# Substitutions in a minibinder against a LysR substrate binding domain

The target is the LysR substrate binding domain-containing protein from Asanoa hainanensis.

Target sequence: MGCPALIGARLGTQGLPHVDLPAILGRFHESHPQVVIRLRGATGGSTAQLVEVVGGGLDLALVGTIERPAGIRLFPLGSVRCCLVCSGHNPLAGATSVTLADLAHETFVDFPVGWGIRTLVDRAFALAGVVRDVPFEAADQASALALVRNNLGVAFLPREGSETPETAVVDVTGVDLDLSVALATPADRSPSPVTAALVHAILAAAGDATAT

Starting minibinder sequence: SFFKKTKEQGRKVMKNMTEEEREEYIDFLREIYEALLESGEASEEDLESMKKMVENAVEVDEELQ

Predicted structure:
Amino acid sequence: MGCPALIGARLGTQGLPHVDLPAILGRFHESHPQVVIRLRGATGGSTAQLVEVVGGGLDLALVGTIERPAGIRLFPLGSVRCCLVCSGHNPLAGATSVTLADLAHETFVDFPVGWGIRTLVDRAFALAGVVRDVPFEAADQASALALVRNNLGVAFLPREGSETPETAVVDVTGVDLDLSVALATPADRSPSPVTAALVHAILAAAGDATAT
Amino acid sequence: SFFKKTKEQGRKVMKNMTEEEREEYIDFLREIYEALLESGEASEEDLESMKKMVENAVEVDEELQ
């Protein structure tokens, strides 16, 4: 067994659906069985992971963001379309379309502050001048969907993975919520060979995923 | 084919960048290629794949200028 600092990489992620990271890591492991990849999520989402990249706690992170932070090089991979999701039993399921103002009375399931989707949604409501009630914060898309499915609130979620028999996608006019997905690396240093191999694996897979 | 998909991905990523941002992106891809090459452990397939990514990004940048 080699030294972990010399043959490993620490990778941050929020489990974004448009990049099948487990599949990428599986193939990487087959090709590099002695390399240790330490995969980390963060309660504070992409914002917390970017802090760790700057601080040296992560070698790279796969993040959702709409801003370019100091000390970070961001390399776009694509975007994830976000949509409003409600229970099939919610009256909104039958609506042709709604505005953000129409949603002011709804109860929301959101991701925590610091998550890219949360930042996008907060900005959309702020620009519209609409205040929303957010009694539920979900730790991931599956948890958010479970709350929505049980009619405890509505949520803006990645469209991919949110279309289920128990839920409905609601068209919201005047809003375009595309979450940019990017690789984040430290601005002040070049990647190690292991990090470079992992970046290549992610870039190659991202090219294939966006074509489908 | 793989080559066609990679070039289309490059256009989608790069179309909203400034010229300076595209240069930075291409430099990043070159750094990745160089690191793989220096390792001596990258397969010929991985090196060729990364080389094609660099070439595609350069071509897209030329088209966007």

All structures and binding outcomes described here are computed predictions, not measurements.

1. K5Q + S49E is a poorer predicted binder than the starting design. In binder helix 3, Ser49 hydrogen bonds to target His200, whereas Glu49 finds no lasting partner. The binder shifts, and position 5 in helix 1 leaves target Ala211 to hydrogen bond to His200 instead. Other contacts rearrange too, with binder Val13 coming away from target Pro76, so neither substitution can be blamed alone.

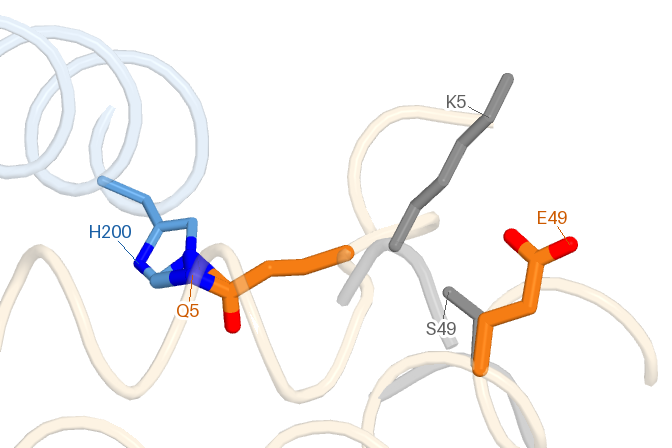
K5Q + S49E near target His200, with the old binder laid onto the new pose, old side chains in gray, new ones in orange and target residues in blue. The close-ups each come from a single predicted structure, whose polar contacts are dashed; the description keeps to bonds found in a majority of the models.

2. L36Y + S39V is strongly disfavored by the calculation. In the starting design, these helix 2 residues rest against a target helix, Leu36 on Ala196, Ala197 and His200, and Ser39 on Pro193. The variant cannot be placed reliably, so it offers no new contacts to interpret. Tyrosine may be too bulky here, although the valine could also contribute.

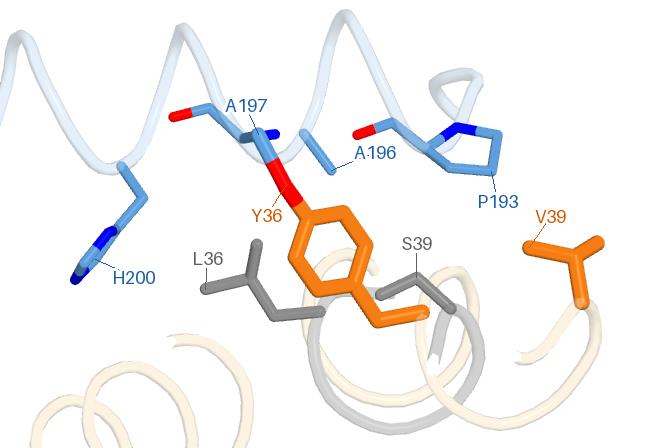
L36Y + S39V with target Pro193, Ala196, Ala197 and His200.

3. With F2L + A35T, predicted affinity increases, and this variant becomes the current lead. Binder position 2 only grazes target Asp208 before and after. In helix 2, Ala35 scarcely reaches the target, while Thr35 settles against its Pro193 and Ala196. Nearby, binder Glu31 gains a hydrogen bond to target Ser190 and contact with Pro191. Threonine plausibly fills a small gap, though its effect is not separated from that of F2L.

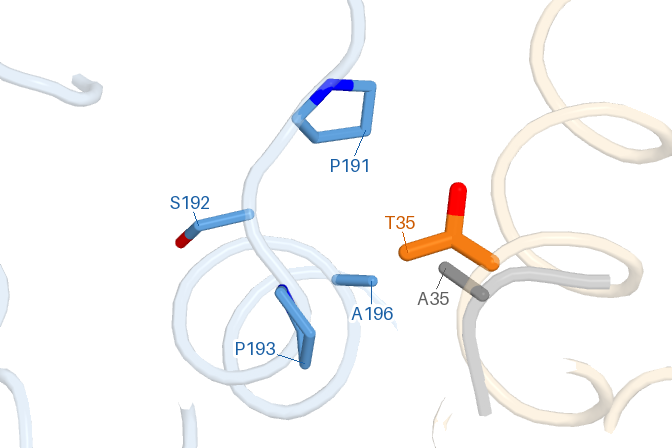
A35T beside target Pro191, Ser192, Pro193 and Ala196.

4. L36N + D46A is expected to hurt binding considerably. In the current lead, Leu36 covers target Ala196 and Ala197, and Asp46 in helix 3 leans on target His200. The variant docks differently, with Asn36 against target Pro193 and Ala46 making no persistent contact. A polar amide is probably a poor substitute for leucine over alanine methyl groups, but losing Asp46 may matter as well.

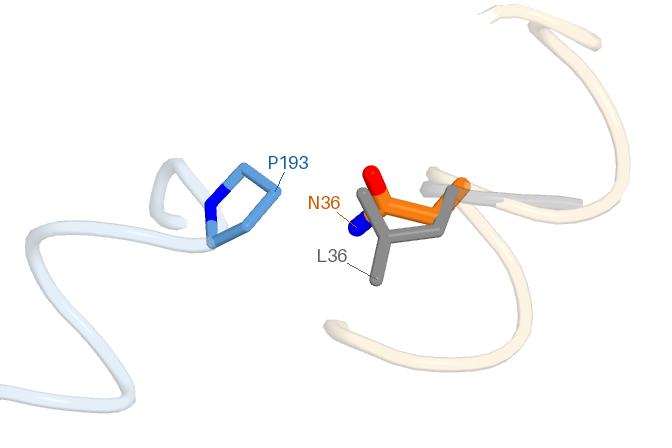
L36N near target Pro193, with the old binder superposed on the new pose.

5. For V13I + E31D, predicted affinity decreases sharply. The binder again adopts another pose, moving position 13 in helix 1 from target Pro76 and Leu77 to His200, Leu203 and Ala204. Binder Asp31 keeps the salt bridge to target Arg73 but lacks the glutamate's contacts with Ser190 and Pro191. Both substitutions are chemically conservative, and with the whole interface rearranged, the loss cannot be traced to one contact.

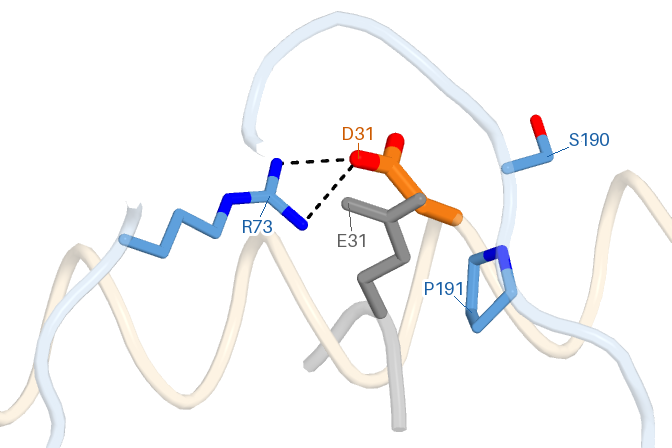
E31D with target Arg73, Ser190 and Pro191.

6. E24R gives a much poorer predicted binder. Glu24, in binder helix 2, forms a salt bridge with target Arg68, and the arginine replacing it has no stable partner. The charge reversal removes an attraction and may add repulsion. Since this is a lone substitution, it is good evidence that the calculation prefers an acid to a base here.

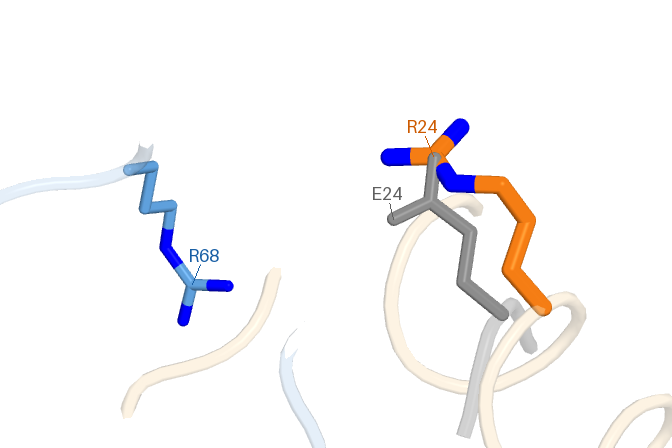
E24R and target Arg68.

7. E41L + E48Q is strongly favored by the calculation, and both substitutions join the current lead. Glu41, in the binder loop between helices 2 and 3, only brushes target Ala5. Leu41 instead nestles against target His32, Pro193 and Val194, whose rings and methyl groups suit a hydrophobic side chain. Binder position 48 has no regular target contact in either form, so leucine is the likelier source of the gain, although it is not tested alone.

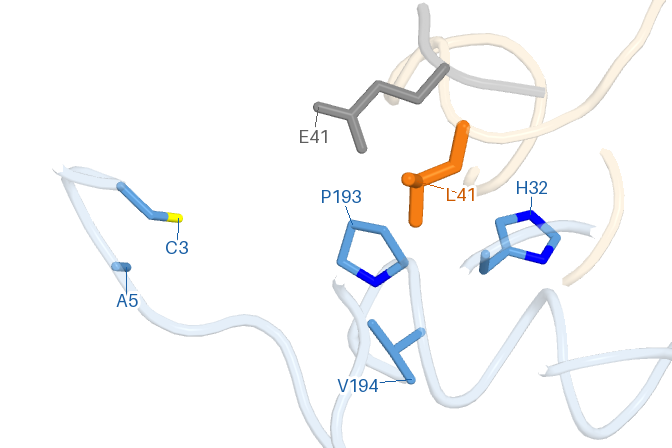
E41L among target Cys3, Ala5, His32, Pro193 and Val194.

8. F28D is expected to help binding and is carried forward into the current lead. Phe28, in binder helix 2, lies across the target strand at Arg73, Leu74 and Phe75. Aspartate gives up Leu74, stays against Arg73 and Phe75, and adds a salt bridge to the arginine. A polar interaction with this strand seems to be worth more than the aromatic ring's broader coverage.

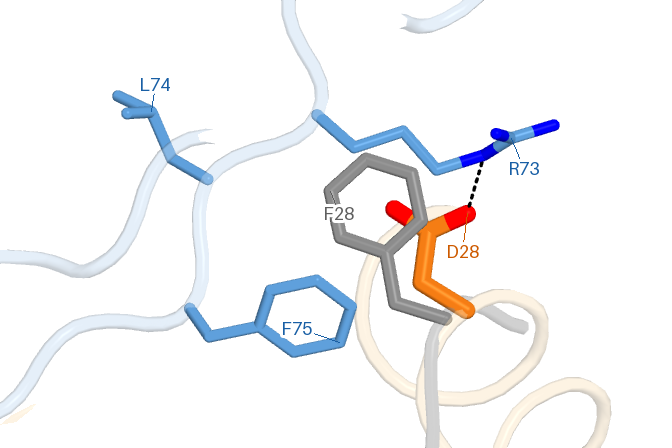
F28D beside target Arg73, Leu74 and Phe75.

9. L2I + E31A leaves predicted affinity about the same, so the current lead stands. Binder position 2 has no sustained target contact with either residue. Ala31 loses everything the glutamate provides: the salt bridge to target Arg73, the hydrogen bond to Ser190 and the contact with Pro191. The contacts do not explain why this costs so little, though binder Asp28 may now be partner enough for Arg73.

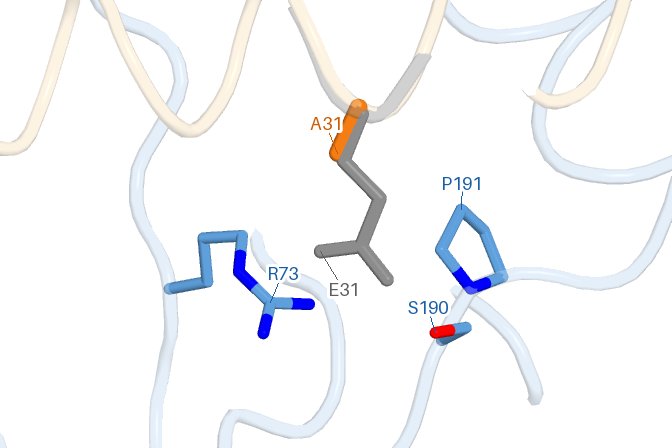
E31A with target Arg73, Ser190 and Pro191.

10. S49H is neither favored nor disfavored by the calculation and is not kept. Histidine preserves the serine's hydrogen bond and contact with target His200 and also reaches Ala204. Meanwhile binder Met53, a turn further along helix 3, loses touch with those same target residues. The larger side chain appears to take over its neighbor's surface for no net gain.

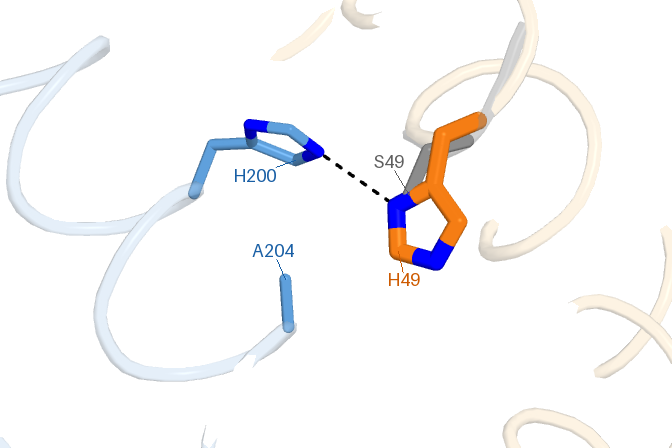
S49H near target His200 and Ala204.

11. Q9R + L36F is a poorer predicted binder than the current lead. In helix 1, Arg9 still touches target Gly207 but lacks the glutamine's hydrogen bond to the Leu77 backbone. Binder Phe36 retains target Ala197 and His200 while losing Ala196, and the adjacent binder Thr35 comes off target Pro193. The missing hydrogen bond, an ill-fitting ring or both could be responsible.

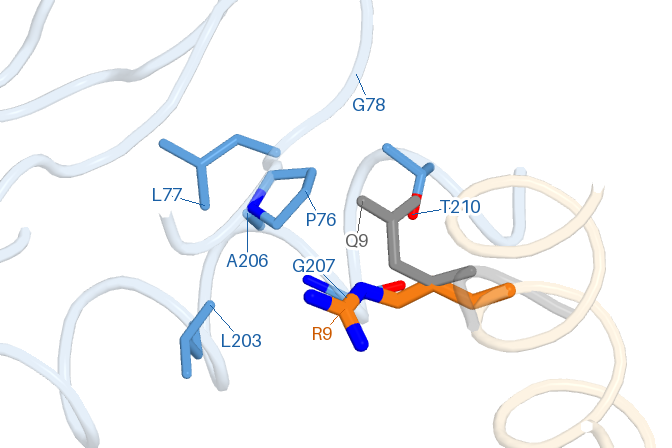
Q9R with surrounding target residues, including Leu77, Gly207 and Thr210.

12. With E31Q + L41Y, predicted affinity is essentially unchanged, and neither substitution is adopted. Binder Gln31 replaces the salt bridge to target Arg73 with a hydrogen bond and maintains the Ser190 and Pro191 contacts. Tyr41 covers the leucine's patch and extends to target Ala197, but lacks the backbone hydrogen bond to target His32 that Leu41 makes in the current lead. Binder Thr35 and Leu36 also lose target Pro193 and His200, respectively, so gains and losses may cancel.

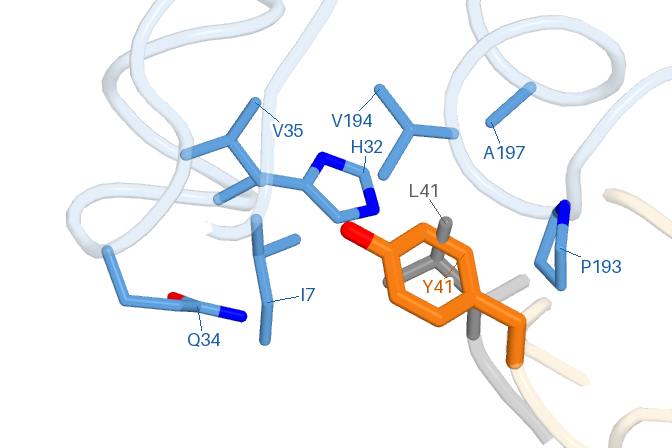
L41Y with nearby target residues, including His32, Pro193, Val194 and Ala197.

13. D28P is disfavored by the calculation. Proline still touches target Arg73 and Phe75 but cannot form the salt bridge. It also lacks a backbone amide hydrogen and may distort binder helix 2. That would fit the loosening seen nearby, where binder Met17 leaves target Pro76 and binder Tyr25 leaves target Phe75.

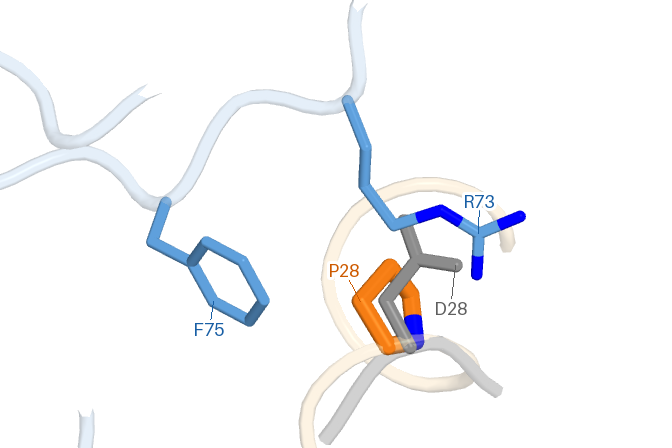
D28P beside target Arg73 and Phe75.

14. V13I + L36M is expected to make little difference to binding, and the current lead is retained. Binder Ile13 meets target Pro76 just as valine does. Met36 holds target Ala196 and His200 but not Ala197, and binder Thr35 slips off target Pro193. A flexible, nonaromatic hydrophobic residue seems an acceptable stand-in for Leu36.

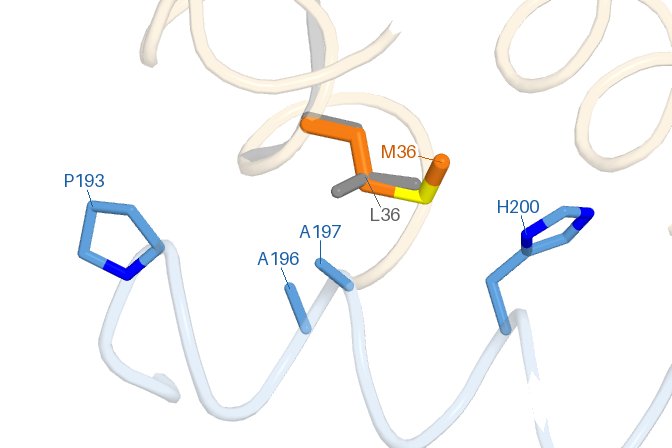
L36M with target Pro193, Ala196, Ala197 and His200.

15. For Y25W + M53F, predicted affinity decreases. In binder helix 2, Trp25 contacts target Phe75 and Pro76 as tyrosine does, while binder Met17 loses Pro76. In helix 3, Phe53 keeps target Leu203 and Ala204 but gives up the methionine's contact with His200. The bulkier side chains reach no new partners and may disturb the existing fit, though their effects cannot be separated.

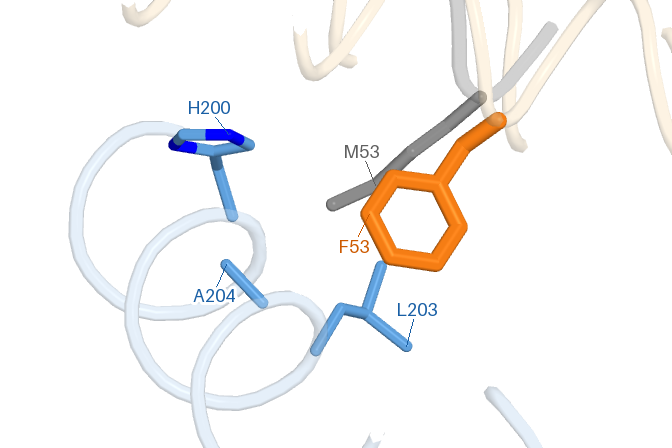
M53F near target His200, Leu203 and Ala204.

16. L36F + L41Y is a far poorer predicted binder. Binder Phe36 again loses target Ala196. Tyr41 stays against target His32, Pro193 and Val194, but without the backbone hydrogen bond. Because tyrosine is tolerated in variant 12 and phenylalanine also features in the disfavored variant 11, suspicion falls on Phe36 or on the pairing of the rings. The modest contact changes do not account for the size of the drop.

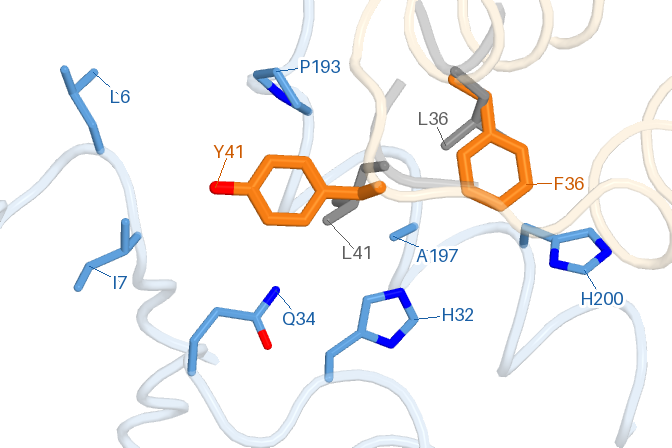
L36F + L41Y among target residues including His32, Pro193, Ala197 and His200.

17. V13I + D28N comes out about level with the current lead in the calculation and does not replace it. Binder Ile13 adds target Leu77 to its Pro76 contact. Asn28 remains against target Arg73 and Phe75, exchanging the salt bridge for a hydrogen bond to the Leu74 backbone. Binder Tyr25 and Thr35 lose target Phe75 and Pro193, respectively. A neutral polar group may therefore suffice at position 28, unless Ile13 is masking a loss.

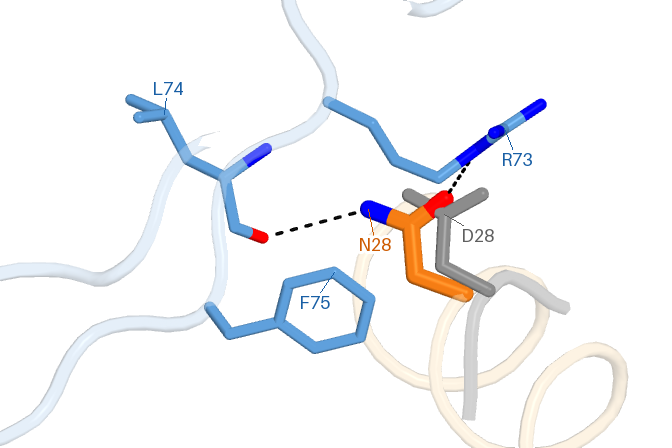
D28N beside target Arg73, Leu74 and Phe75.

The best design overall is variant 8, which carries F2L + F28D + A35T + E41L + E48Q. It is a far better predicted binder than the starting design, and its interface is modelled with confidence.

Final sequence: SLFKKTKEQGRKVMKNMTEEEREEYIDDLREIYETLLESGLASEEDLQSMKKMVENAVEVDEELQ

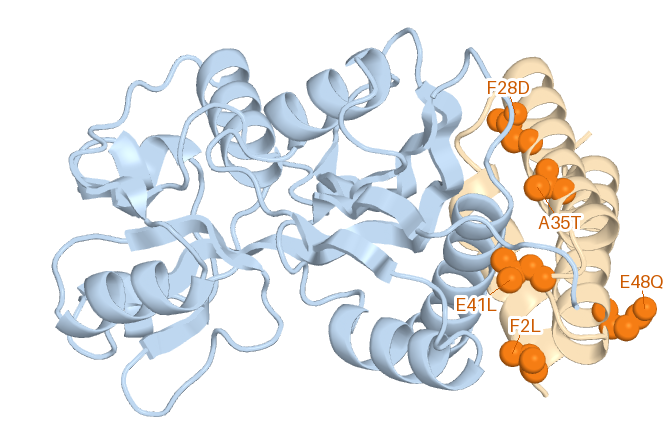
The final complex, with the target in pale blue, the binder in pale orange and side chains that differ from the start as orange spheres.

The predictions favor a binder that lays moderately sized, mostly nonpolar side chains along the target helix from Pro193 to Ala204. Binder Ile32, Thr35, Leu36, Met50 and Met53 cover this surface, and a hydrophobic residue at loop position 41 extends it to target His32 and Val194. Position 36 appears to want leucine or methionine. Every variant with an aromatic residue or asparagine there is disfavored, although each also carries another substitution. At position 49, serine and histidine serve about equally as hydrogen bond partners for target His200.

Toward the target's arginines, the predictions favor an acid at binder position 24, facing Arg68, and a small polar residue at position 28, aspartate or perhaps asparagine, facing Arg73. With Asp28 present, position 31 tolerates alanine or glutamine despite the glutamate's extensive contacts. Binder Val13, Met17, Tyr25 and Leu29 cover target Phe75 and Pro76, while binder Gln9 hydrogen bonds to the backbone of the same strand. The calculations argue against a positive charge at position 24 and proline at 28, and, less certainly, against glutamate at 49, arginine at 9 and added aromatic bulk at 25 and 53.